# Designing a minibinder against a histone family DNA-binding protein

Target, histone family DNA-binding protein: MPGKTELINQVAERTGMTKSQVQKVFEEMLSEIRSSLEKGEDVIIRGFGTFKVTERSPRKGRNPRTGEEIEIPGGKRVTFRMSK

Starting minibinder: GEEEYEVEMDFDFKDKKPYYRLIIILKNSKKSIEEIERKLKELLKDEDVDIEIYEDLDGDDKDGLLVIIRFKGDEDPNDIIFFQILIQYILAQ

Computed backbone of the complex, before any changes:
């Protein structure tokens, strides 16, 4: 499975940019996406997908092996959908 | 069928740091728990994470599951965006 580093290397090779240049752009893109989502704003990348900020109720689960229960607090959650 | 799962990211906007989490809600999944665990462990093998699987007590389906992935590292926020995309893609296969 290619990770962030492998993707950066492949893009650098295909574009002729340095790995450092590609890494900087990649990190700044992710940082801007995260910043927008933290403000509660959806992020639409046409042709790729949409991050959507939604409000969710609390949700409970139980570990079937131990009986331990958890609660995921309500609040803002982010979903992602690929474009068609 | 309908979507068998949903991948959500939980932000903690008030605390600067404890955890960012990925929450996978499985509804009537056709994949076994073992298959899901295997795929997630392979994807996240280089990450400092806890993966826990729970019965979904608030879901409509009595066989529903919650898979909680907690990232325990210091630097995390941008990589979680990347992993949310990857996990959604992997589970759709």
């Amino acid at each position: 499975m290619p990770g962030k580093t492998e993707l950066i290397n492949q893009v650098a090779e295909r574009t002729g940019m340095t790995k450092s240049q590609v890494q900087k752009v990649f990190e700044e893109m992710l940082s801007e996406i995260r910043s927008s989502l933290e403000k509660g704003e959806d992020v639409i990348i046409r042709g790729f997908g949409t991050f959507k900020v939604t409000e969710r109720s609390p949700r409970k689960g139980r570990n079937p092996r131990t009986g331990e229960e958890i609660e995921i607090p309500g609040g803002k959650r982010v979903t992602f959908r690929m474009s068609k | 069928g309908e979507e068998e799962y949903e991948v959500e990211m939980d932000f903690d906007f008030k605390d600067k740091k404890p955890y960012y989490r990925l929450i996978i809600i499985l509804k009537n999944s056709k994949k076994s728990i073992e298959e899901i665990e295997r795929k997630l462990k392979e994807l996240l093998k280089d990450e400092d994470v806890d993966i826990e699987i729970y019965e979904d007590l608030d879901g409509d389906d009595k066989d529903g599951l919650l898979v909680i992935i907690r990232f325990k590292g210091d630097e995390d926020p941008n990589d979680i965006i990347f992993f949310q995309i990857l996990i959604q893609y992997i589970l759709a296969q």

All structures and changes in binding described here are computed predictions, and none has been checked by measurement.

## The binder's sheet and adjoining loops

Problem: What does E8D do in the binder's first strand?

Solution: It is computed to be unfavorable. Like glutamate, aspartate forms salt bridges with target R56 and R77, but binder F13 loses contact with target E38. The shorter side chain may shift the strand to reach its partners.

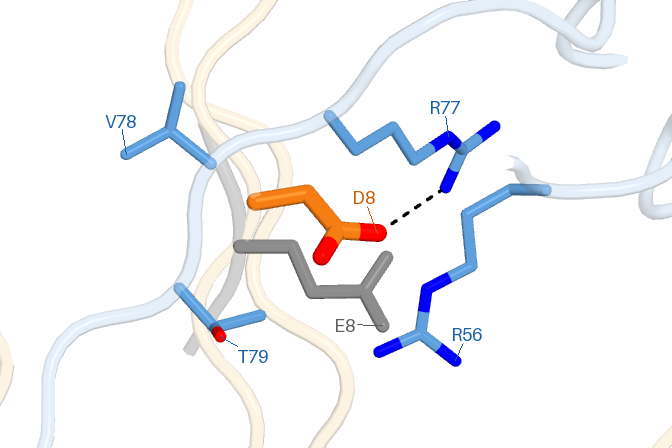
E8D near target R56, R77, V78 and T79, with the old side chain gray, the new one orange and the target's residues blue. Only one of the repeated predictions is pictured each time, with dashes for its possible hydrogen bonds; the description keeps to bonds found in a majority of the models.

Problem: How does R21L/I68W, in the second and fourth strands, fare?

Solution: It ranks lower. Binder L21 gives up a glancing contact with target I72 and P73, while W68 rests on I72 as isoleucine did. The backbone hydrogen bond to target V78 passes from binder M9 to V7, suggesting that the first strand slips. Neither mutation can be blamed alone.

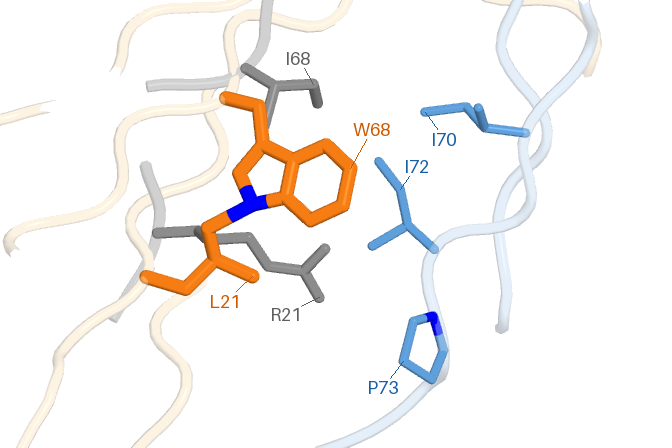
R21L/I68W beside target I70, I72 and P73.

Problem: What follows from M9L/F11K, in the first strand and the next loop?

Solution: The ranking holds about level. Binder L9 keeps the backbone hydrogen bond to target V78 but stops packing against it. Lysine only grazes target E38, where phenylalanine lay against L37, E38 and V78. New contacts from binder E8 to target T79 and from D10 to target R77 may compensate.

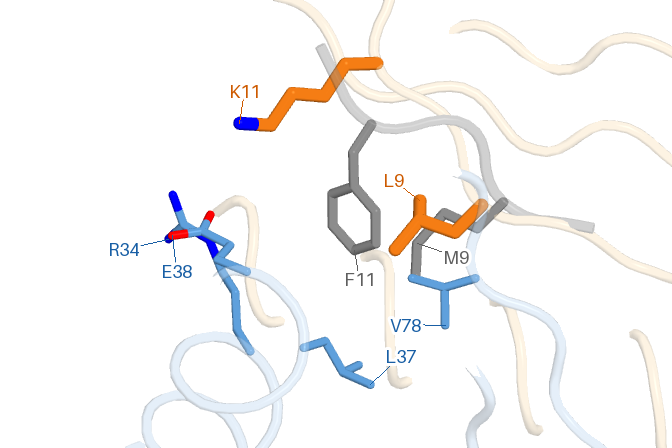
M9L/F11K near target R34, L37, E38 and V78.

Problem: How does E3P/E55V, near the N-terminus and in the third strand, compare?

Solution: It is computed to be neutral. Binder position 3 loses only a faint contact with target R81. V55 gives up the salt bridge to target R62 and packing on P64, but retains the backbone hydrogen bond to R62, which may matter more.

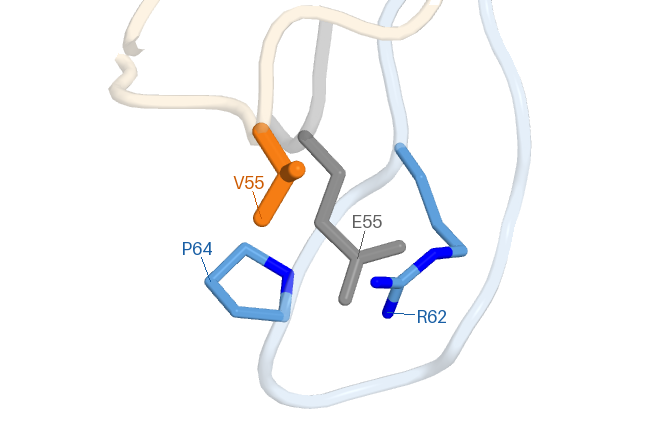
E55V beside target R62 and P64.

Problem: What about E3M alone?

Solution: Predicted binding is essentially unchanged. Glutamate only brushes target R81 and methionine finds no lasting partner, so this loop position seems peripheral.

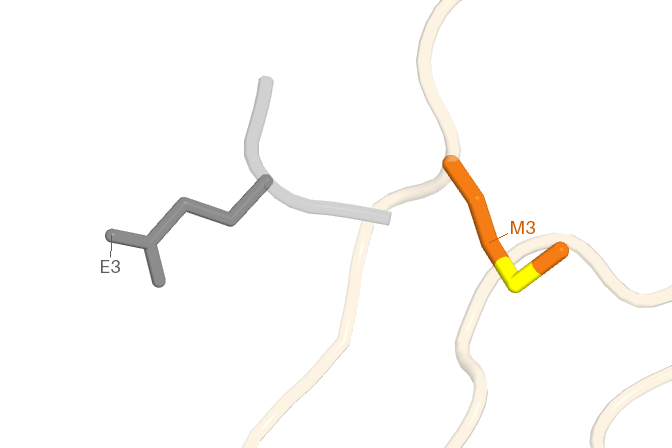
E3M, with the old binder overlaid on the new pose and no target residue near enough to draw.

## The second helix and nearby strands

Problem: What is the effect of G59S/Q88A, in a loop and the second helix?

Solution: The pair is predicted to bind better and becomes the baseline. Binder position 59 still just grazes target R59. Alanine trades glutamine's hydrogen bond to the backbone of target F80 for packing against that residue, and binder V7 gains a backbone hydrogen bond to F80. A smaller side chain may make room for strand pairing, though this step cannot separate the mutations.

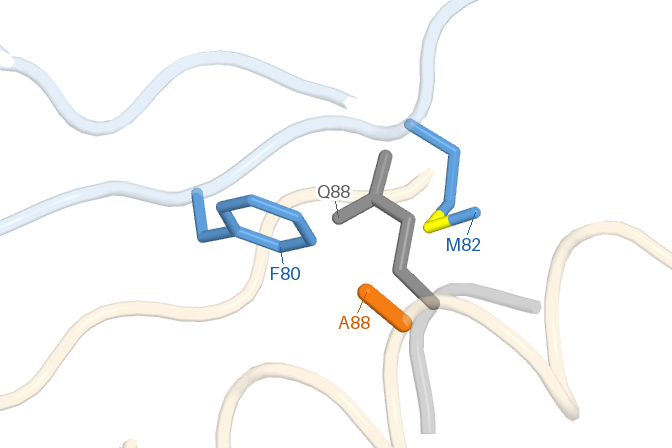
Q88A beside target F80 and M82.

Problem: How does S59D/N78W fare in the same loop and helix?

Solution: It ranks below the baseline. Aspartate, like serine, hardly reaches target R59. Tryptophan lies against target E27, L30 and S31 but lacks asparagine's hydrogen bond to S31. Binder D79 loses its salt bridge to target K4, and I81 leaves target R34, so the large ring may displace the helix.

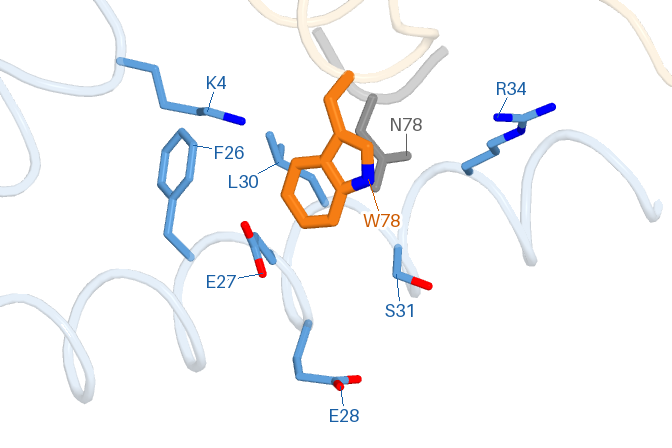
N78W among target K4, F26, E27, E28, L30, S31 and R34.

Problem: What does L66I/Q84M do in the fourth strand and second helix?

Solution: It is computed to be favorable and is carried forward. Binder I66 adds target R59 to leucine's contact with I72. Methionine forgoes glutamine's hydrogen bond to the backbone of target V78, but extends its packing from F80 to V78 and T79. A flexible, nonpolar chain plausibly suits this largely hydrophobic patch, although either mutation could be responsible.

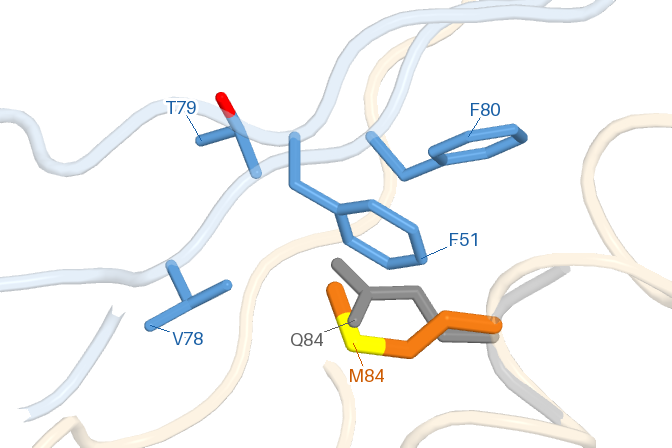
Q84M beside target F51, V78, T79 and F80.

## The sheet's margins and the helix face

Problem: What happens with Y5V in the first strand?

Solution: It ranks higher and joins the baseline. Tyrosine only skims target R81, and valine only skims F80 and R81. However, binder E4 gains a salt bridge to target R81, E6 packs against that arginine, and F11 reaches target R77. Valine favors strand conformations, so the benefit may come from positioning its neighbors.

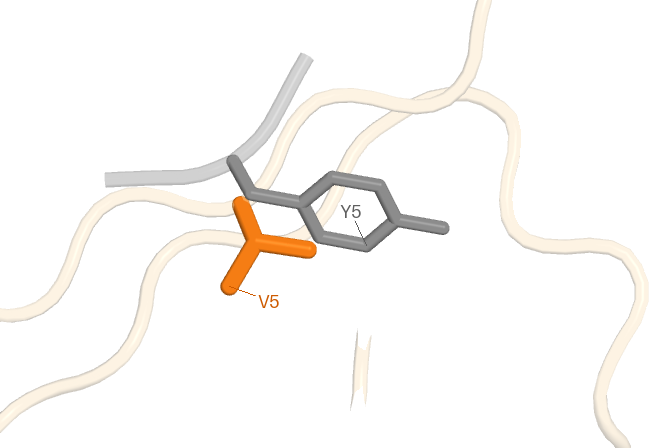
Y5V, with no target residue near enough to draw.

Problem: Does E52N, in the third strand, alter predicted binding?

Solution: Not appreciably. Neither side chain has a lasting target contact. The salt bridge from binder E4 to target R81 disappears, which suggests it is dispensable.

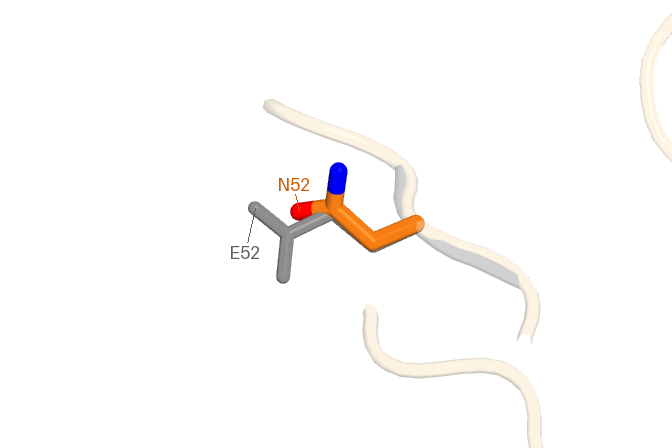
E52N, with no target residue near enough to draw.

Problem: Where does D63N/I85V, in a loop and the second helix, rank?

Solution: It ranks alongside the baseline. Binder position 63 stays clear of the target. Although smaller than isoleucine, V85 still fits against target F48, F51 and F80, preserving the hydrophobic match.

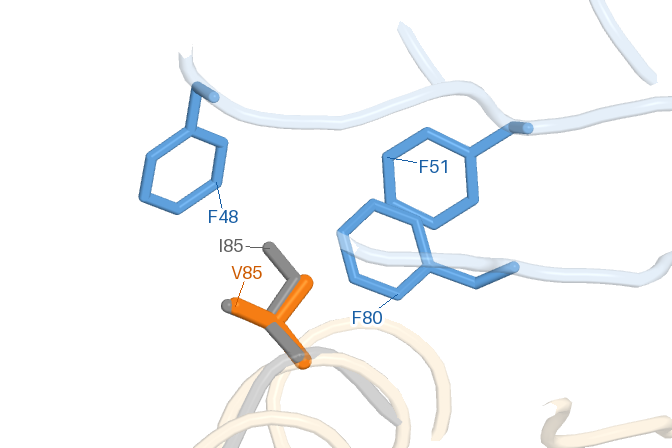
I85V beside target F48, F51 and F80.

Problem: What comes of E55Y/Y89L, in the third strand and second helix?

Solution: The computed effect is neutral. Binder Y55 drops the salt bridge to target R62 but keeps the backbone hydrogen bond and the contact with P64. L89 touches target F48 and M82 in place of tyrosine's M1, apparently an even exchange of nonpolar contacts.

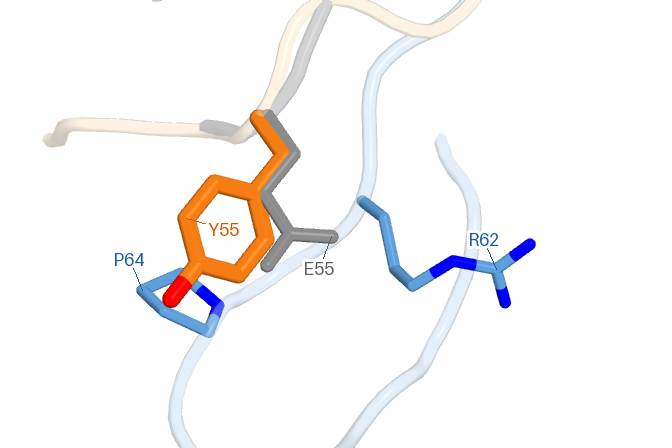
E55Y beside target R62 and P64.

Problem: How does R21M/F82L, in the second strand and second helix, compare?

Solution: It ranks about the same. Methionine removes a positive charge near target R77. Binder L82 keeps target K4 and F26 but, unlike phenylalanine, misses L7 and L30. Reduced repulsion may offset the reduced packing.

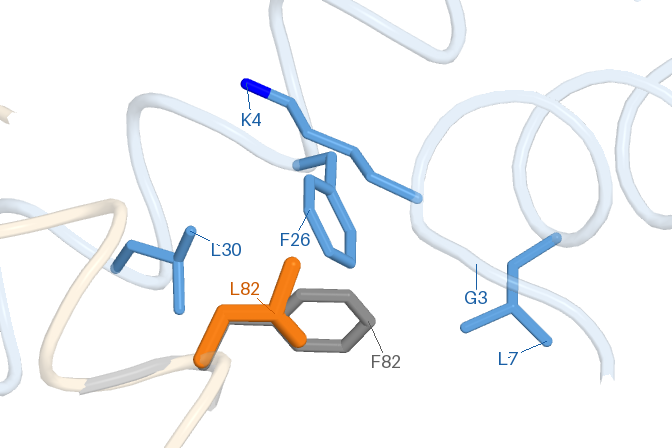
F82L among target G3, K4, L7, F26 and L30.

## Contacts along the target's arginine-rich strands

Problem: What does D10L do in the first strand?

Solution: It is predicted to bind worse. Leucine touches target R77 but cannot replace aspartate's salt bridge, and neighboring binder F11 loses target L37 and E38. The charge pair probably helps anchor this end of the strand.

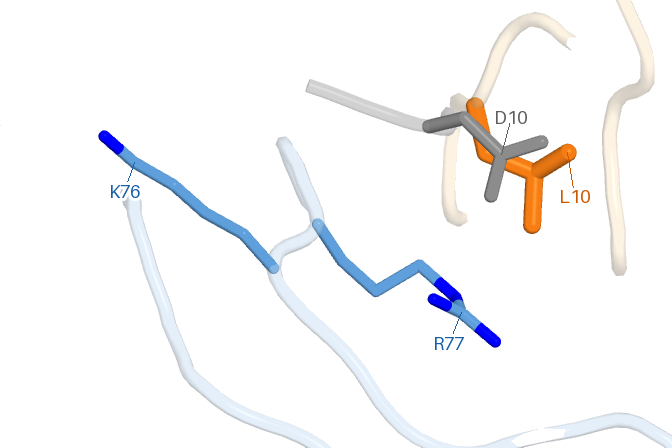
D10L beside target K76 and R77.

Problem: How does E2R/F11Y, in the loops flanking the first strand, fare?

Solution: The ranking barely moves. Arginine loses glutamate's salt bridge to target K84. Binder Y11 keeps phenylalanine's contacts with target L37, E38, V53, K76, R77 and V78, and adds hydrogen bonds to the backbone of L37 and E38. These effects may cancel, or each may be small.

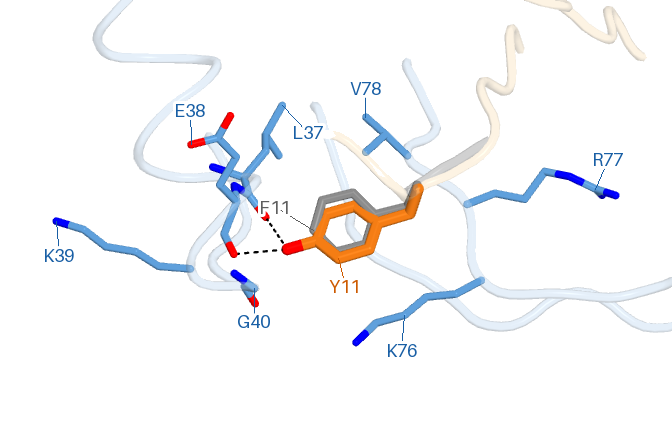
F11Y among target L37, E38, K39, G40, K76, R77 and V78.

Problem: What follows from the charge reversal E55K in the third strand?

Solution: It is computed to be neutral. Lysine replaces the salt bridge to target R62 with a nearby like charge and leaves P64, yet the backbone hydrogen bond persists. As with valine and tyrosine, this suggests that the main chain does the work here.

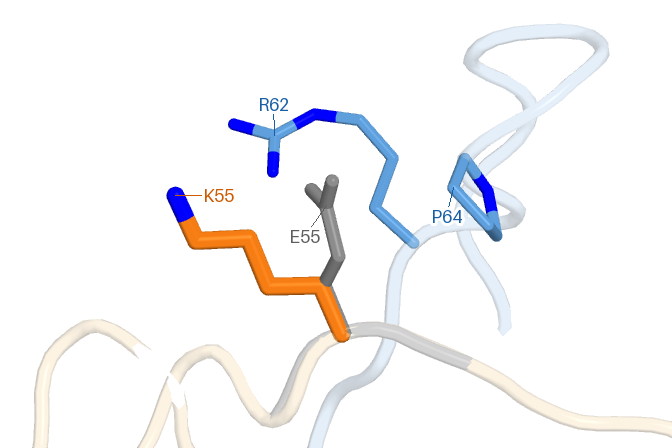
E55K beside target R62 and P64.

Problem: What is the effect of I66Y/M84V, in the fourth strand and second helix?

Solution: It is predicted to bind far worse. Binder Y66 retains target R59 and I72 and adds a hydrogen bond to R59. V84 keeps only F80, losing methionine's reach to target V78 and T79. Short, branched valine is also a poor helix former, making it a plausible cause, but tyrosine's bulk may contribute.

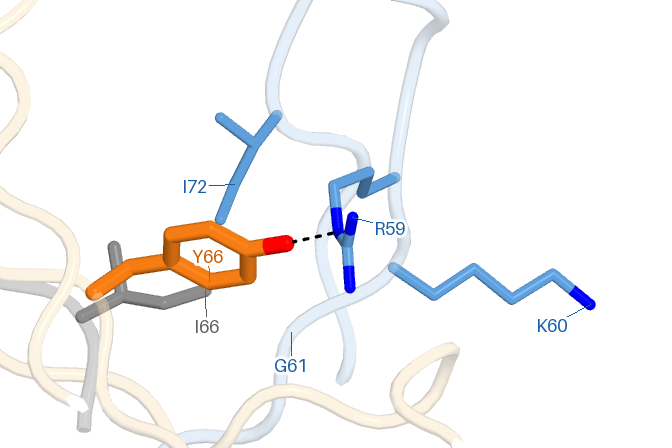
I66Y near target R59, K60, G61 and I72.

## What this target wants

The best design carries Y5V/G59S/L66I/Q84M/Q88A and ranks far above the start, with a confidently predicted interface.

Final minibinder: GEEEVEVEMDFDFKDKKPYYRLIIILKNSKKSIEEIERKLKELLKDEDVDIEIYEDLDSDDKDGLIVIIRFKGDEDPNDIIFFMILIAYILAQ

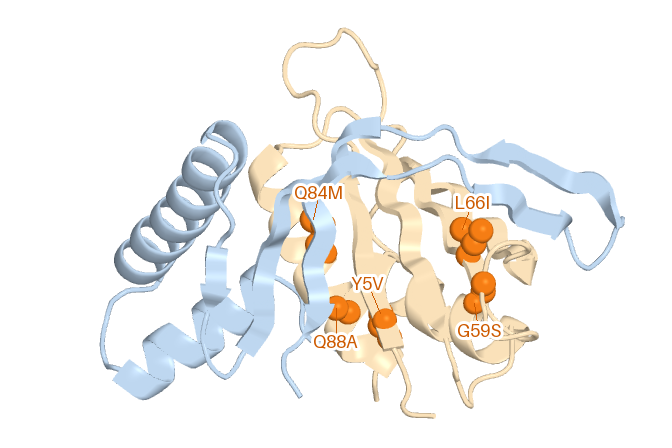
The final complex, with the target pale blue, the binder pale orange and side chains changed from the start as orange spheres.

The predictions favor an acidic first strand whose V7, M9 and adjoining F11 pair with the backbone of target F80, V78 and K76. Binder E6, E8 and D10 meet target R56, R77 and R81. Glutamate is preferred to aspartate at 8, aspartate to leucine at 10, and valine to tyrosine at 5.

Binder E55 and L57 pair with the backbone of target R62 and K60, and position 55 tolerates varied side chains. Nearby, the predictions favor keeping isoleucine at binder 66 and 68 against target I72.

On the second helix, they favor nonpolar residues at binder 81, 82, 84, 85 and 88, facing the target's F26, F48, F51 and F80. Long methionine at 84, small alanine at 88 and polar asparagine at 78 belong to the best combination. Designs with bulky aromatics at 66, 68 or 78, or valine at 84, rank lower and are best avoided, though each of those mutations comes paired with another.